User: The target is a GyrI-like domain-containing protein from Eubacteriales, possibly a single domain of it: MEGDHHIPNFWRETPQETYDKILSLANAEPKGLLGVCANFSGHEFDYFIAASTTKQDLLDLEKLEVPATTWVIFEQEGTIPDLIGGFWSEWLPSSGYRRANENYPDIEVYPDEDFLKDNSKYELWFPVEKE

The starting binder is a nanobody: QVQLVESGGGLVQAGGSLRLSCAASGSFFYINAMGWYRQAPGKQRELVAAISVFGRIKYADSVKGRFTISRDNAKNTVYLQMNSLKPGDTAVYYCNLRSRGGLETDEYWGQGTQVTVSS

Predicted structure:
Amino acid sequence: MEGDHHIPNFWRETPQETYDKILSLANAEPKGLLGVCANFSGHEFDYFIAASTTKQDLLDLEKLEVPATTWVIFEQEGTIPDLIGGFWSEWLPSSGYRRANENYPDIEVYPDEDFLKDNSKYELWFPVEKE
Amino acid sequence: QVQLVESGGGLVQAGGSLRLSCAASGSFFYINAMGWYRQAPGKQRELVAAISVFGRIKYADSVKGRFTISRDNAKNTVYLQMNSLKPGDTAVYYCNLRSRGGLETDEYWGQGTQVTVSS
């Protein structure tokens, strides 16, 4: 996994076979294909292309366990940096919440419910805890 | 580069059947939806049927119950079974692929295959 400046290339370079395995496992919430930012250390993180599953046979794919928490969900068309800025600079400071600790990932959710729209929606999920 | 190869078009009498195929090759992103659009002379291109990689399907009202879309993800091939064809189904049928890699999306079109339904 590389840092965030290589994320678009990571999606492009991931083999179709890997996508097929991930998609075959997708059966739980959040629904869709996921971009998961995890294992934070300072400003560094690992990025995973993933799906939510309850299946036990993971077809040799890596498992990432995400503890239960409260999620703030941003649903928008547009750029991911704008949504991240909105969370950190606009919503969070006045919310009465703090971001959960570094053991909780940020999650990009790419559902297919509007798969024919040119500007399909996506969601960003940020883990939070009440102050 | 993505290539879409269509087959199965032709001339058929009203009430007959045709099966269209479209095979995709090349590099494309993780979420892809494939489908069929059609364009008759003097009309705008319209959706006929589409299927997502997750199996979600959409049909135009004019073809529901007569056409069936299906997809073989392992072959990146989409099929359109067209039954009970009517002269109004006469058009050039275009294969379409939409792909997504995170926020980036791309759209690809085949060259089209003629379907002619005689009365």

How does it sit on the target?

Expert: All three CDR loops take part, numbered here sequentially along the chain. In CDR1, Phe29 lies against target Arg12, and Tyr30 against target Tyr19 and Leu33. CDR2 meets the target loop from Asp112 to Leu116. CDR3 reaches target Ile80, Tyr110 and Tyr122, and its Glu104 forms a salt bridge with target Arg12. Every structure and binding effect discussed here is calculated, not measured.

User: What does p.Ser52Gly/p.Arg98Lys do, in CDR2 and CDR3?

Expert: It is predicted to bind more weakly. Ser52 hydrogen-bonds to target Asp112, while Arg98 engages target Asp118 and the Leu116 backbone. Glycine has no hydroxyl and lysine offers fewer hydrogen-bonding options, but the variant cannot be placed reliably, so these are only possible causes.

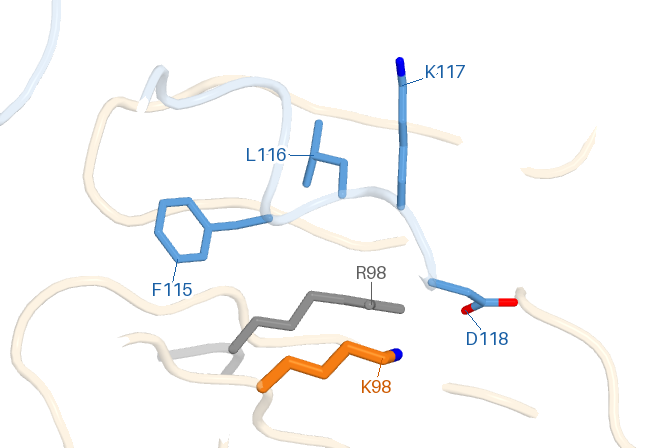
The p.Arg98Lys site near target Leu116 and Asp118, with the old side chain gray, the new one orange and target residues blue. Here and below, any dashes link polar atoms that lie close in one sampled model; the text goes by what most predictions agree on, which may be fewer bonds.

User: And p.Phe54Leu in CDR2?

Expert: Predicted affinity is essentially unchanged, so the starting design stays. Phe54 touches target Leu23, Ala26, Gly32 and Asp112. Leucine may be an adequate hydrophobic substitute, though its pose is uncertain.

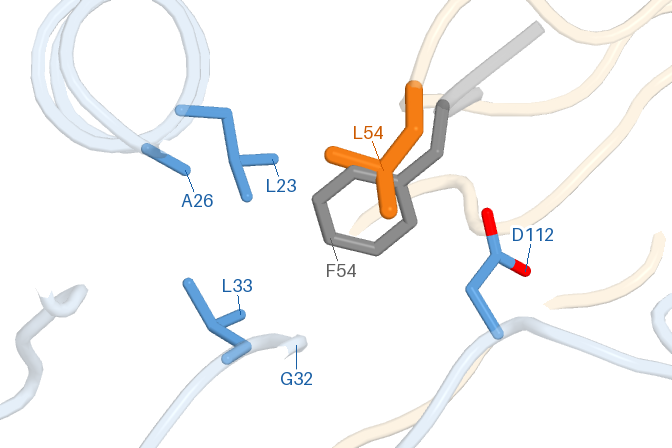
The p.Phe54Leu site with target Leu23, Ala26, Gly32 and Asp112.

User: What about p.Ala33Val/p.Arg56Glu/p.Arg100Ile, one in each CDR?

Expert: The calculation favors it, and it becomes the working design. The pose shifts. Val33 keeps alanine's contact with target Phe115 and adds Leu116. Where Arg100 met only target Tyr110, Ile100 also reaches Phe115 and Tyr122, an aromatic patch suited to a hydrophobic side chain. Glu56 gives up arginine's salt bridge to target Asp112 but hydrogen-bonds to the backbone of Asp114 and Phe115, despite Asp114's like charge. No single mutation can take the credit.

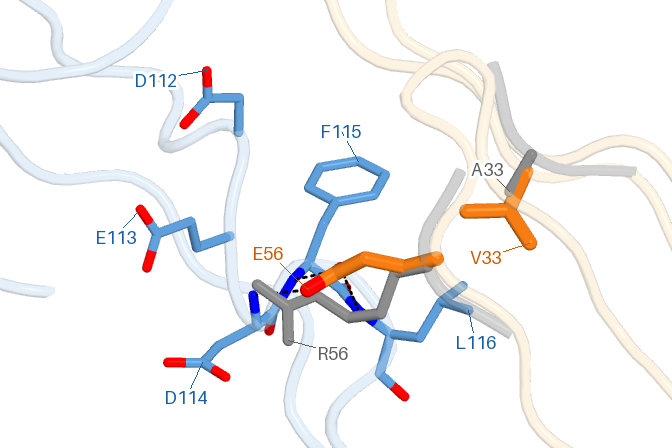
The p.Arg56Glu and p.Ala33Val sites along target Asp112 to Leu116, with the old binder laid onto the new pose.

User: How does p.Phe29Trp/p.Gly101Lys/p.Leu103Ala fare, in CDR1 and CDR3?

Expert: Predicted affinity is much lower, and no dependable pose emerges. In the working design, Phe29 rests against target Pro8, Trp11 and Arg12, Gly101 skims Pro8, Trp11 and Tyr110, and Leu103 meets Glu108, Tyr122 and Leu124. Tryptophan and lysine might crowd the area around target Trp11.

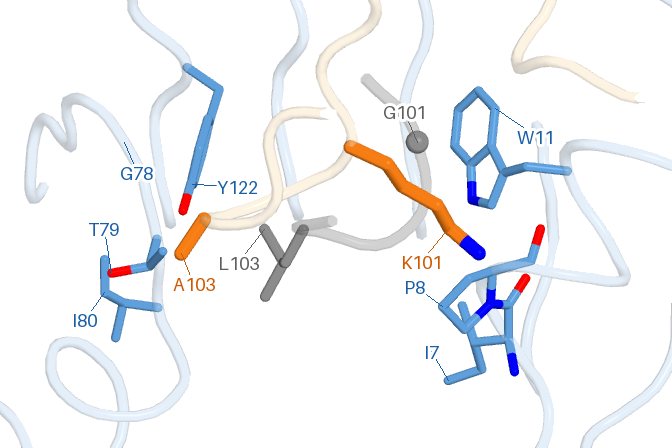
The p.Leu103Ala and p.Gly101Lys sites near target Pro8, Trp11 and Tyr122, with the variant laid onto the earlier pose.

User: And p.Tyr30Asn/p.Ile31Gln/p.Gly101Arg, in the same loops?

Expert: This is strongly disfavored by the calculation, with its placement unresolved. Tyr30 covers target Gln16, Tyr19, Leu23 and Leu33, and Ile31 sits among Trp11, Leu33, Tyr110 and Phe115. Polar amides probably suit this largely hydrophobic surface poorly, and arginine needs far more room than Gly101.

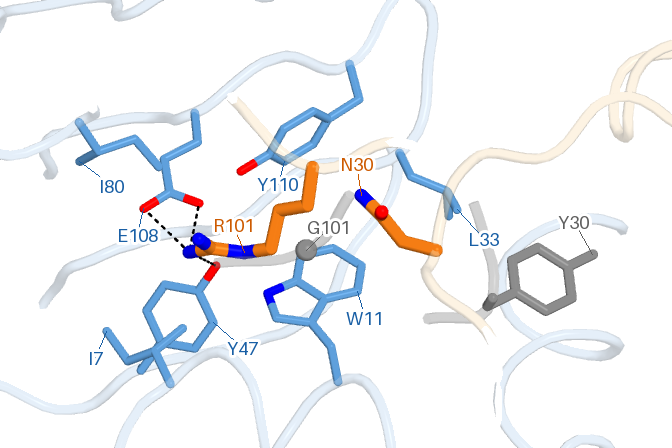
The p.Tyr30Asn and p.Gly101Arg sites with target Trp11, Leu33 and Tyr110.

User: What happens with p.Ser52Arg alone?

Expert: It is predicted to bind more weakly. Ser52 now lies against target Leu116, whereas arginine hydrogen-bonds to the backbone of target Pro111, Asp112 and Glu113. Those contacts look attractive and do not explain the loss.

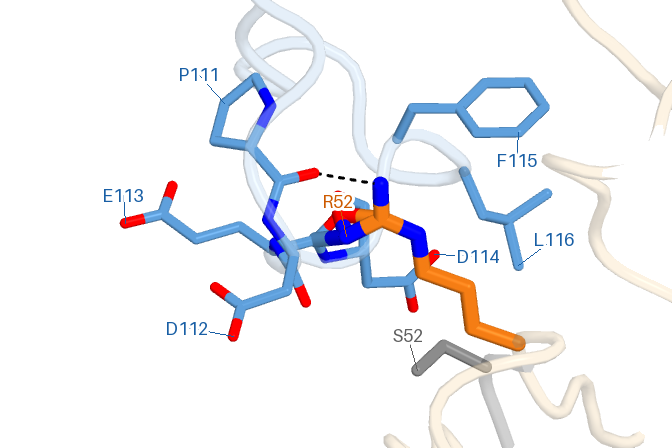
The p.Ser52Arg site beside target Pro111 to Leu116.

User: What about p.Tyr30Phe/p.Ile100Thr?

Expert: Predicted affinity is lower. Phe30 keeps tyrosine's neighbors, but Thr100 retains only target Tyr110, letting go of Phe115 and Tyr122. Reduced hydrophobic coverage is a plausible cause, although the missing hydroxyl at position 30 could also matter.

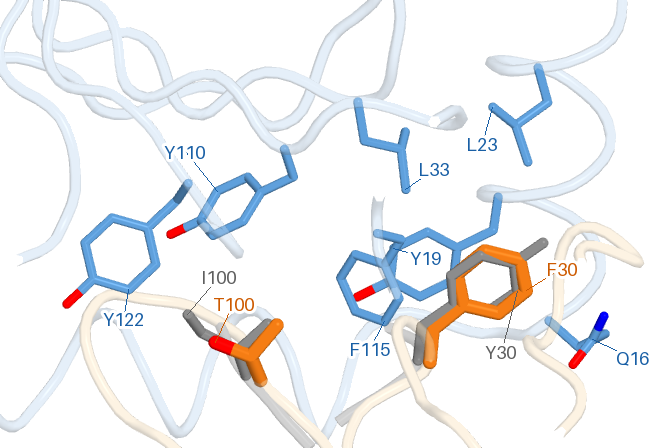
The p.Tyr30Phe and p.Ile100Thr sites with target Tyr19, Leu23, Tyr110, Phe115 and Tyr122.

User: And p.Gly102Phe/p.Leu103Arg in CDR3?

Expert: The calculation disfavors the pair. Both original residues hydrogen-bond to target Tyr110 through their backbones. In a shifted pose, Phe102 instead meets target Ile7, Pro8 and Ile80, and Arg103 only grazes Thr79. The new hydrophobic contacts apparently fail to make up for the lost anchoring.

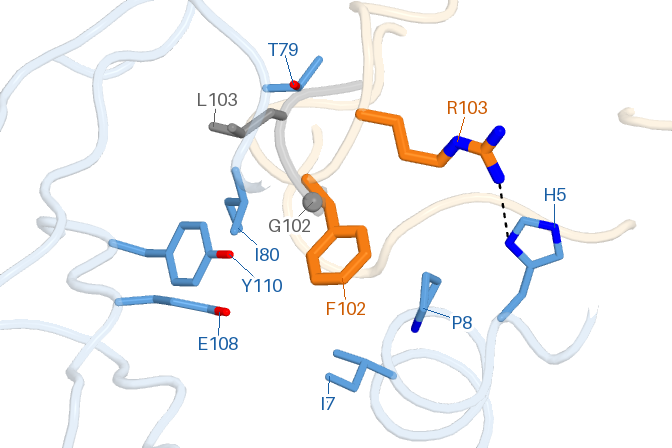
The p.Gly102Phe and p.Leu103Arg sites near target Ile7, Pro8, Thr79 and Tyr110, with the old binder laid onto the new pose.

User: What does p.Ser27Asn/p.Leu103Gly do, in CDR1 and CDR3?

Expert: This variant is predicted to bind more tightly and becomes the working design. Asn27 makes fuller contact with target Arg12 than serine did. Gly103 loses leucine's contacts with target Glu108, Tyr122 and Leu124 but keeps the backbone hydrogen bond to Tyr110. That bond may matter more than the side chain, though the two mutations cannot be separated.

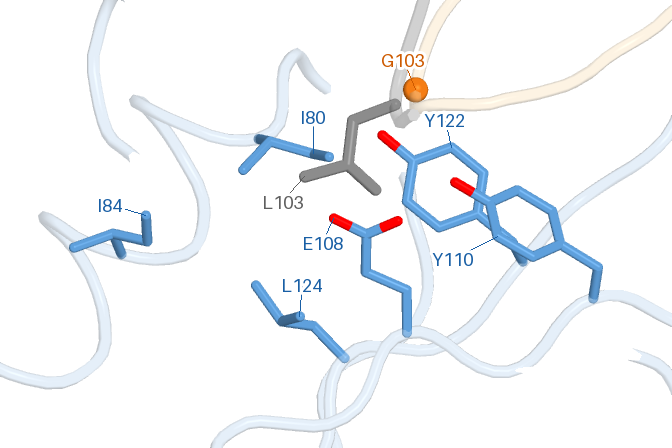
The p.Leu103Gly site with target Glu108, Tyr110, Tyr122 and Leu124.

User: How about p.Tyr30His?

Expert: Predicted affinity falls sharply. In the working design, Tyr30 also hydrogen-bonds to target Asp20. Histidine bonds to target Gln16 and still touches Tyr19, but loses Asp20, Leu23 and Leu33. The smaller, more polar ring seems unable to span this surface.

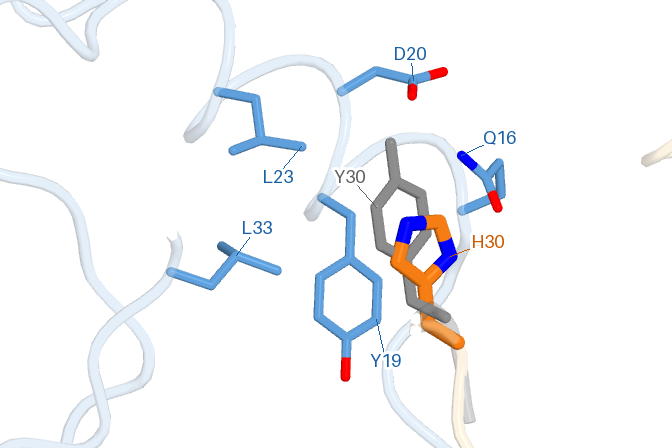
The p.Tyr30His site with target Gln16, Tyr19, Asp20, Leu23 and Leu33.

User: And p.Phe54Leu/p.Gly101Ala/p.Asp106Gly, across CDR2 and CDR3?

Expert: It is predicted to bind far more weakly, and its pose is unsettled. Phe54 now touches target Asp112, and Asp106 forms a salt bridge with target Arg12, which glycine cannot make. Leu54 was neutral in the starting design, so suspicion falls more on that lost bridge or on the added methyl at position 101.

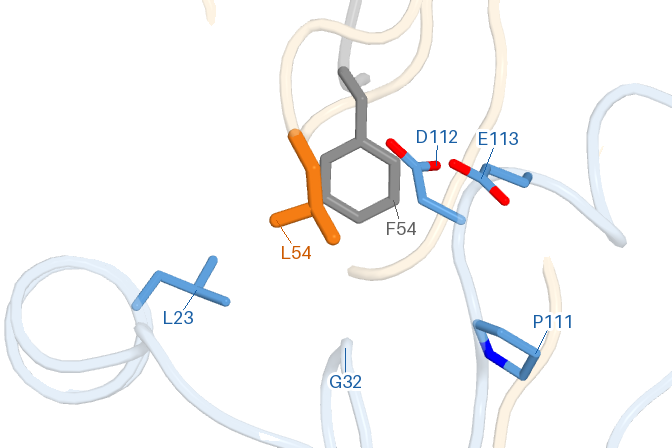
The p.Phe54Leu site with target Leu23, Pro111 and Asp112.

User: What about p.Phe54Tyr?

Expert: Predicted affinity is higher, and this becomes the working design. Both rings lie against target Asp112. A hydroxyl might suit that polar neighborhood, but no new hydrogen bond appears, so the contacts leave the gain unexplained.

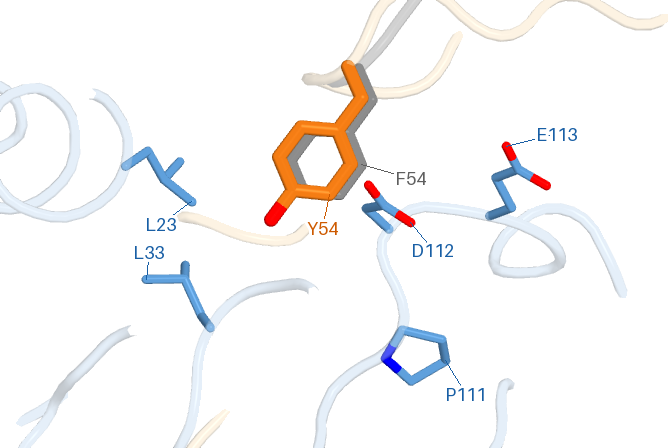
The p.Phe54Tyr site near target Leu23, Asp112 and Glu113.

User: How does p.Phe29Ile/p.Tyr30Ile/p.Ser52Leu fare?

Expert: The calculation heavily disfavors it. Ile29 loses target Pro8, and Ile30 loses target Asp20, Leu23 and Leu33. Leu52 gains closer contact with target Leu116, but the pose shifts and Ile31 leaves target Tyr110 and Phe115. Hydrophobicity alone seems insufficient in CDR1 without the reach of the rings.

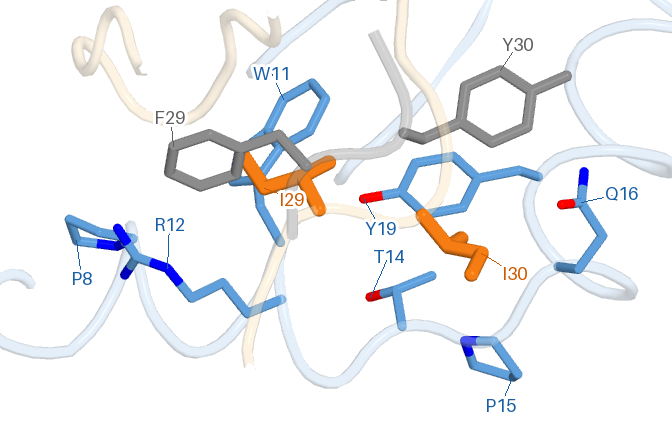
The p.Tyr30Ile and p.Phe29Ile sites with target Pro8, Trp11, Arg12, Gln16 and Tyr19.

User: And p.Asn32Tyr in CDR1?

Expert: It is predicted to bind much more weakly. Asn32 only brushes target Phe115, while tyrosine touches and hydrogen-bonds to target Ser120. The new contacts do not account for the drop; perhaps asparagine helps shape the loop.

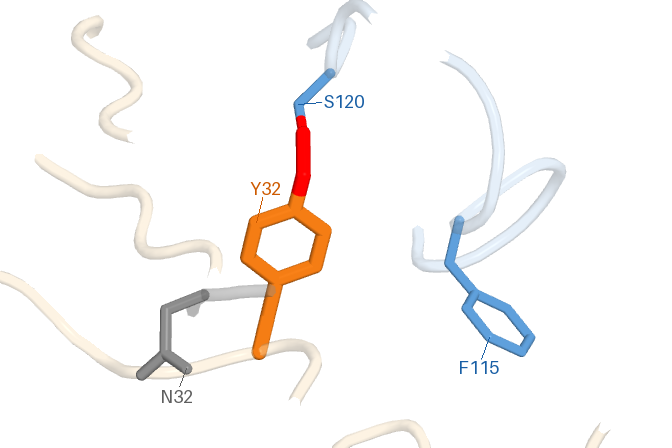
The p.Asn32Tyr site with target Phe115 and Ser120.

User: What does p.Phe29Arg/p.Tyr54Gly/p.Gly102Asn do?

Expert: Predicted affinity is far lower. Arg29 finds no lasting partner, perhaps repelled by target Arg12. Gly54 trades ring contact with target Asp112 for a backbone hydrogen bond. Asn102 loses the bond to target Tyr110 and merely skims Gly78, Thr79 and Tyr122. Tyr30 also loses target Asp20 and Leu23, so all three loops are disturbed.

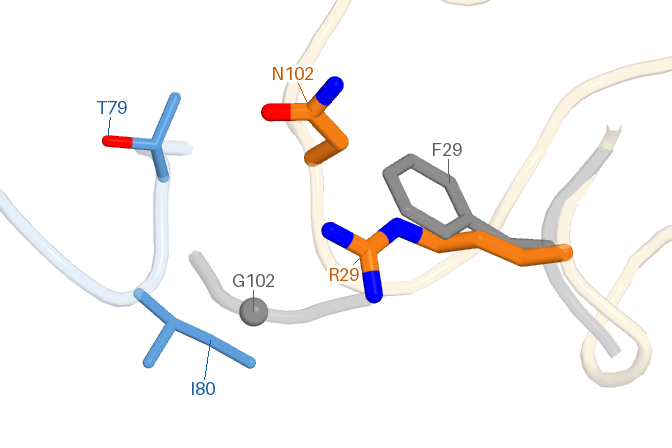
The p.Gly102Asn and p.Phe29Arg sites, with target Thr79 and Ile80 drawn and the old binder laid onto the new pose.

User: What about p.Phe28Leu/p.Val33Phe/p.Glu104Tyr, in CDR1 and CDR3?

Expert: This combination is disfavored by the calculation. Position 28 stays marginal to target Arg12, and Phe33 meets target Phe115 and Leu116 as valine does. Tyr104 keeps target Pro8 but forfeits the salt bridge to Arg12, a likely contributor.

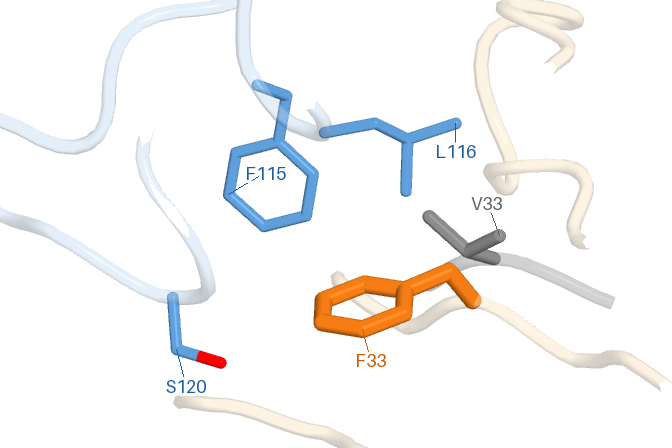
The p.Val33Phe site with target Phe115, Leu116 and Ser120.

User: And p.Ser52Ala/p.Gly102Glu/p.Glu104Arg?

Expert: Much weaker binding is predicted, with no trustworthy pose. Ser52 is only lightly engaged with target Leu116. Glu102 may disturb the backbone that bonds to target Tyr110, and Arg104 would replace attraction to target Arg12 with repulsion.

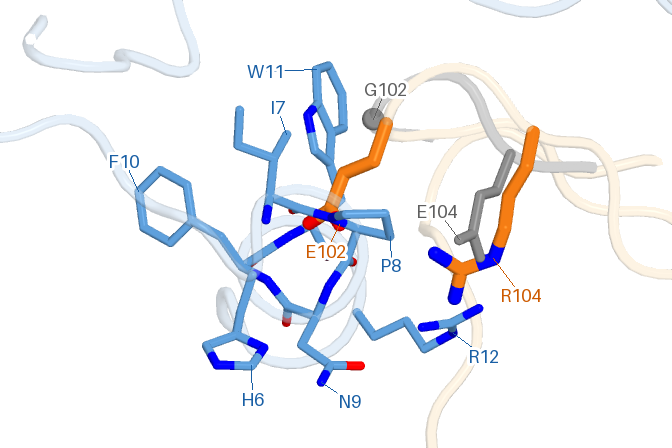
The p.Gly102Glu and p.Glu104Arg sites near target Pro8, Trp11 and Arg12, with the variant laid onto the earlier pose.

User: Which design comes out best?

Expert: The one carrying p.Ser27Asn/p.Ala33Val/p.Phe54Tyr/p.Arg56Glu/p.Arg100Ile/p.Leu103Gly: QVQLVESGGGLVQAGGSLRLSCAASGNFFYINVMGWYRQAPGKQRELVAAISVYGEIKYADSVKGRFTISRDNAKNTVYLQMNSLKPGDTAVYYCNLRSIGGGETDEYWGQGTQVTVSS

It is predicted to bind far more tightly than the starting design, with moderate confidence in the modelled interface.

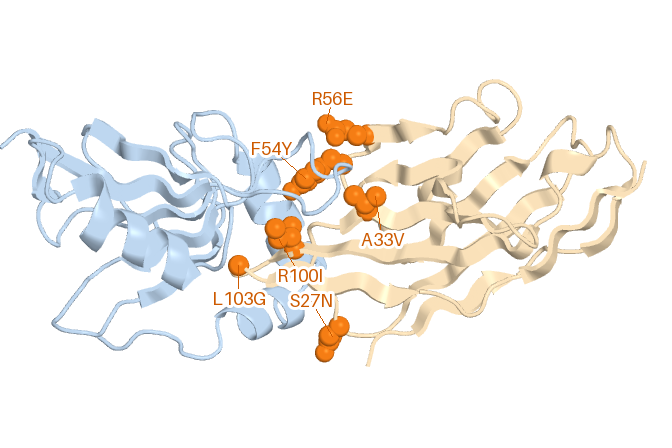
The final complex, with the target pale blue, the binder pale orange and side chains that differ from the start as orange spheres.

User: What does this target want from a binder?

Expert: The predictions favor aromatic rings in CDR1: Phe29 against target Pro8, Trp11 and Arg12, and Tyr30 spanning target Tyr19, Leu23 and Leu33 while bonding to Asp20. They favor branched hydrophobic side chains around target Phe115, with Ile31 and Ile100 also reaching Tyr110, and Val33 reaching Leu116. In CDR3, they favor glycines at 101 to 103, the latter two presenting their backbones to target Tyr110, and acidic Glu104 and Asp106 facing target Arg12. In CDR2, tyrosine is preferred to phenylalanine at 54, beside target Asp112. Asn27 and Glu56 belong to favored combinations, but their own contributions are unknown, and Glu56 sits near the like charge of target Glu113.

The calculations argue against histidine at 30, tyrosine at 32 and arginine at 52, each tested alone. Combined mutations suggest also avoiding side chains at 101 and 102, a smaller polar residue at 100, and lost or reversed negative charge near target Arg12.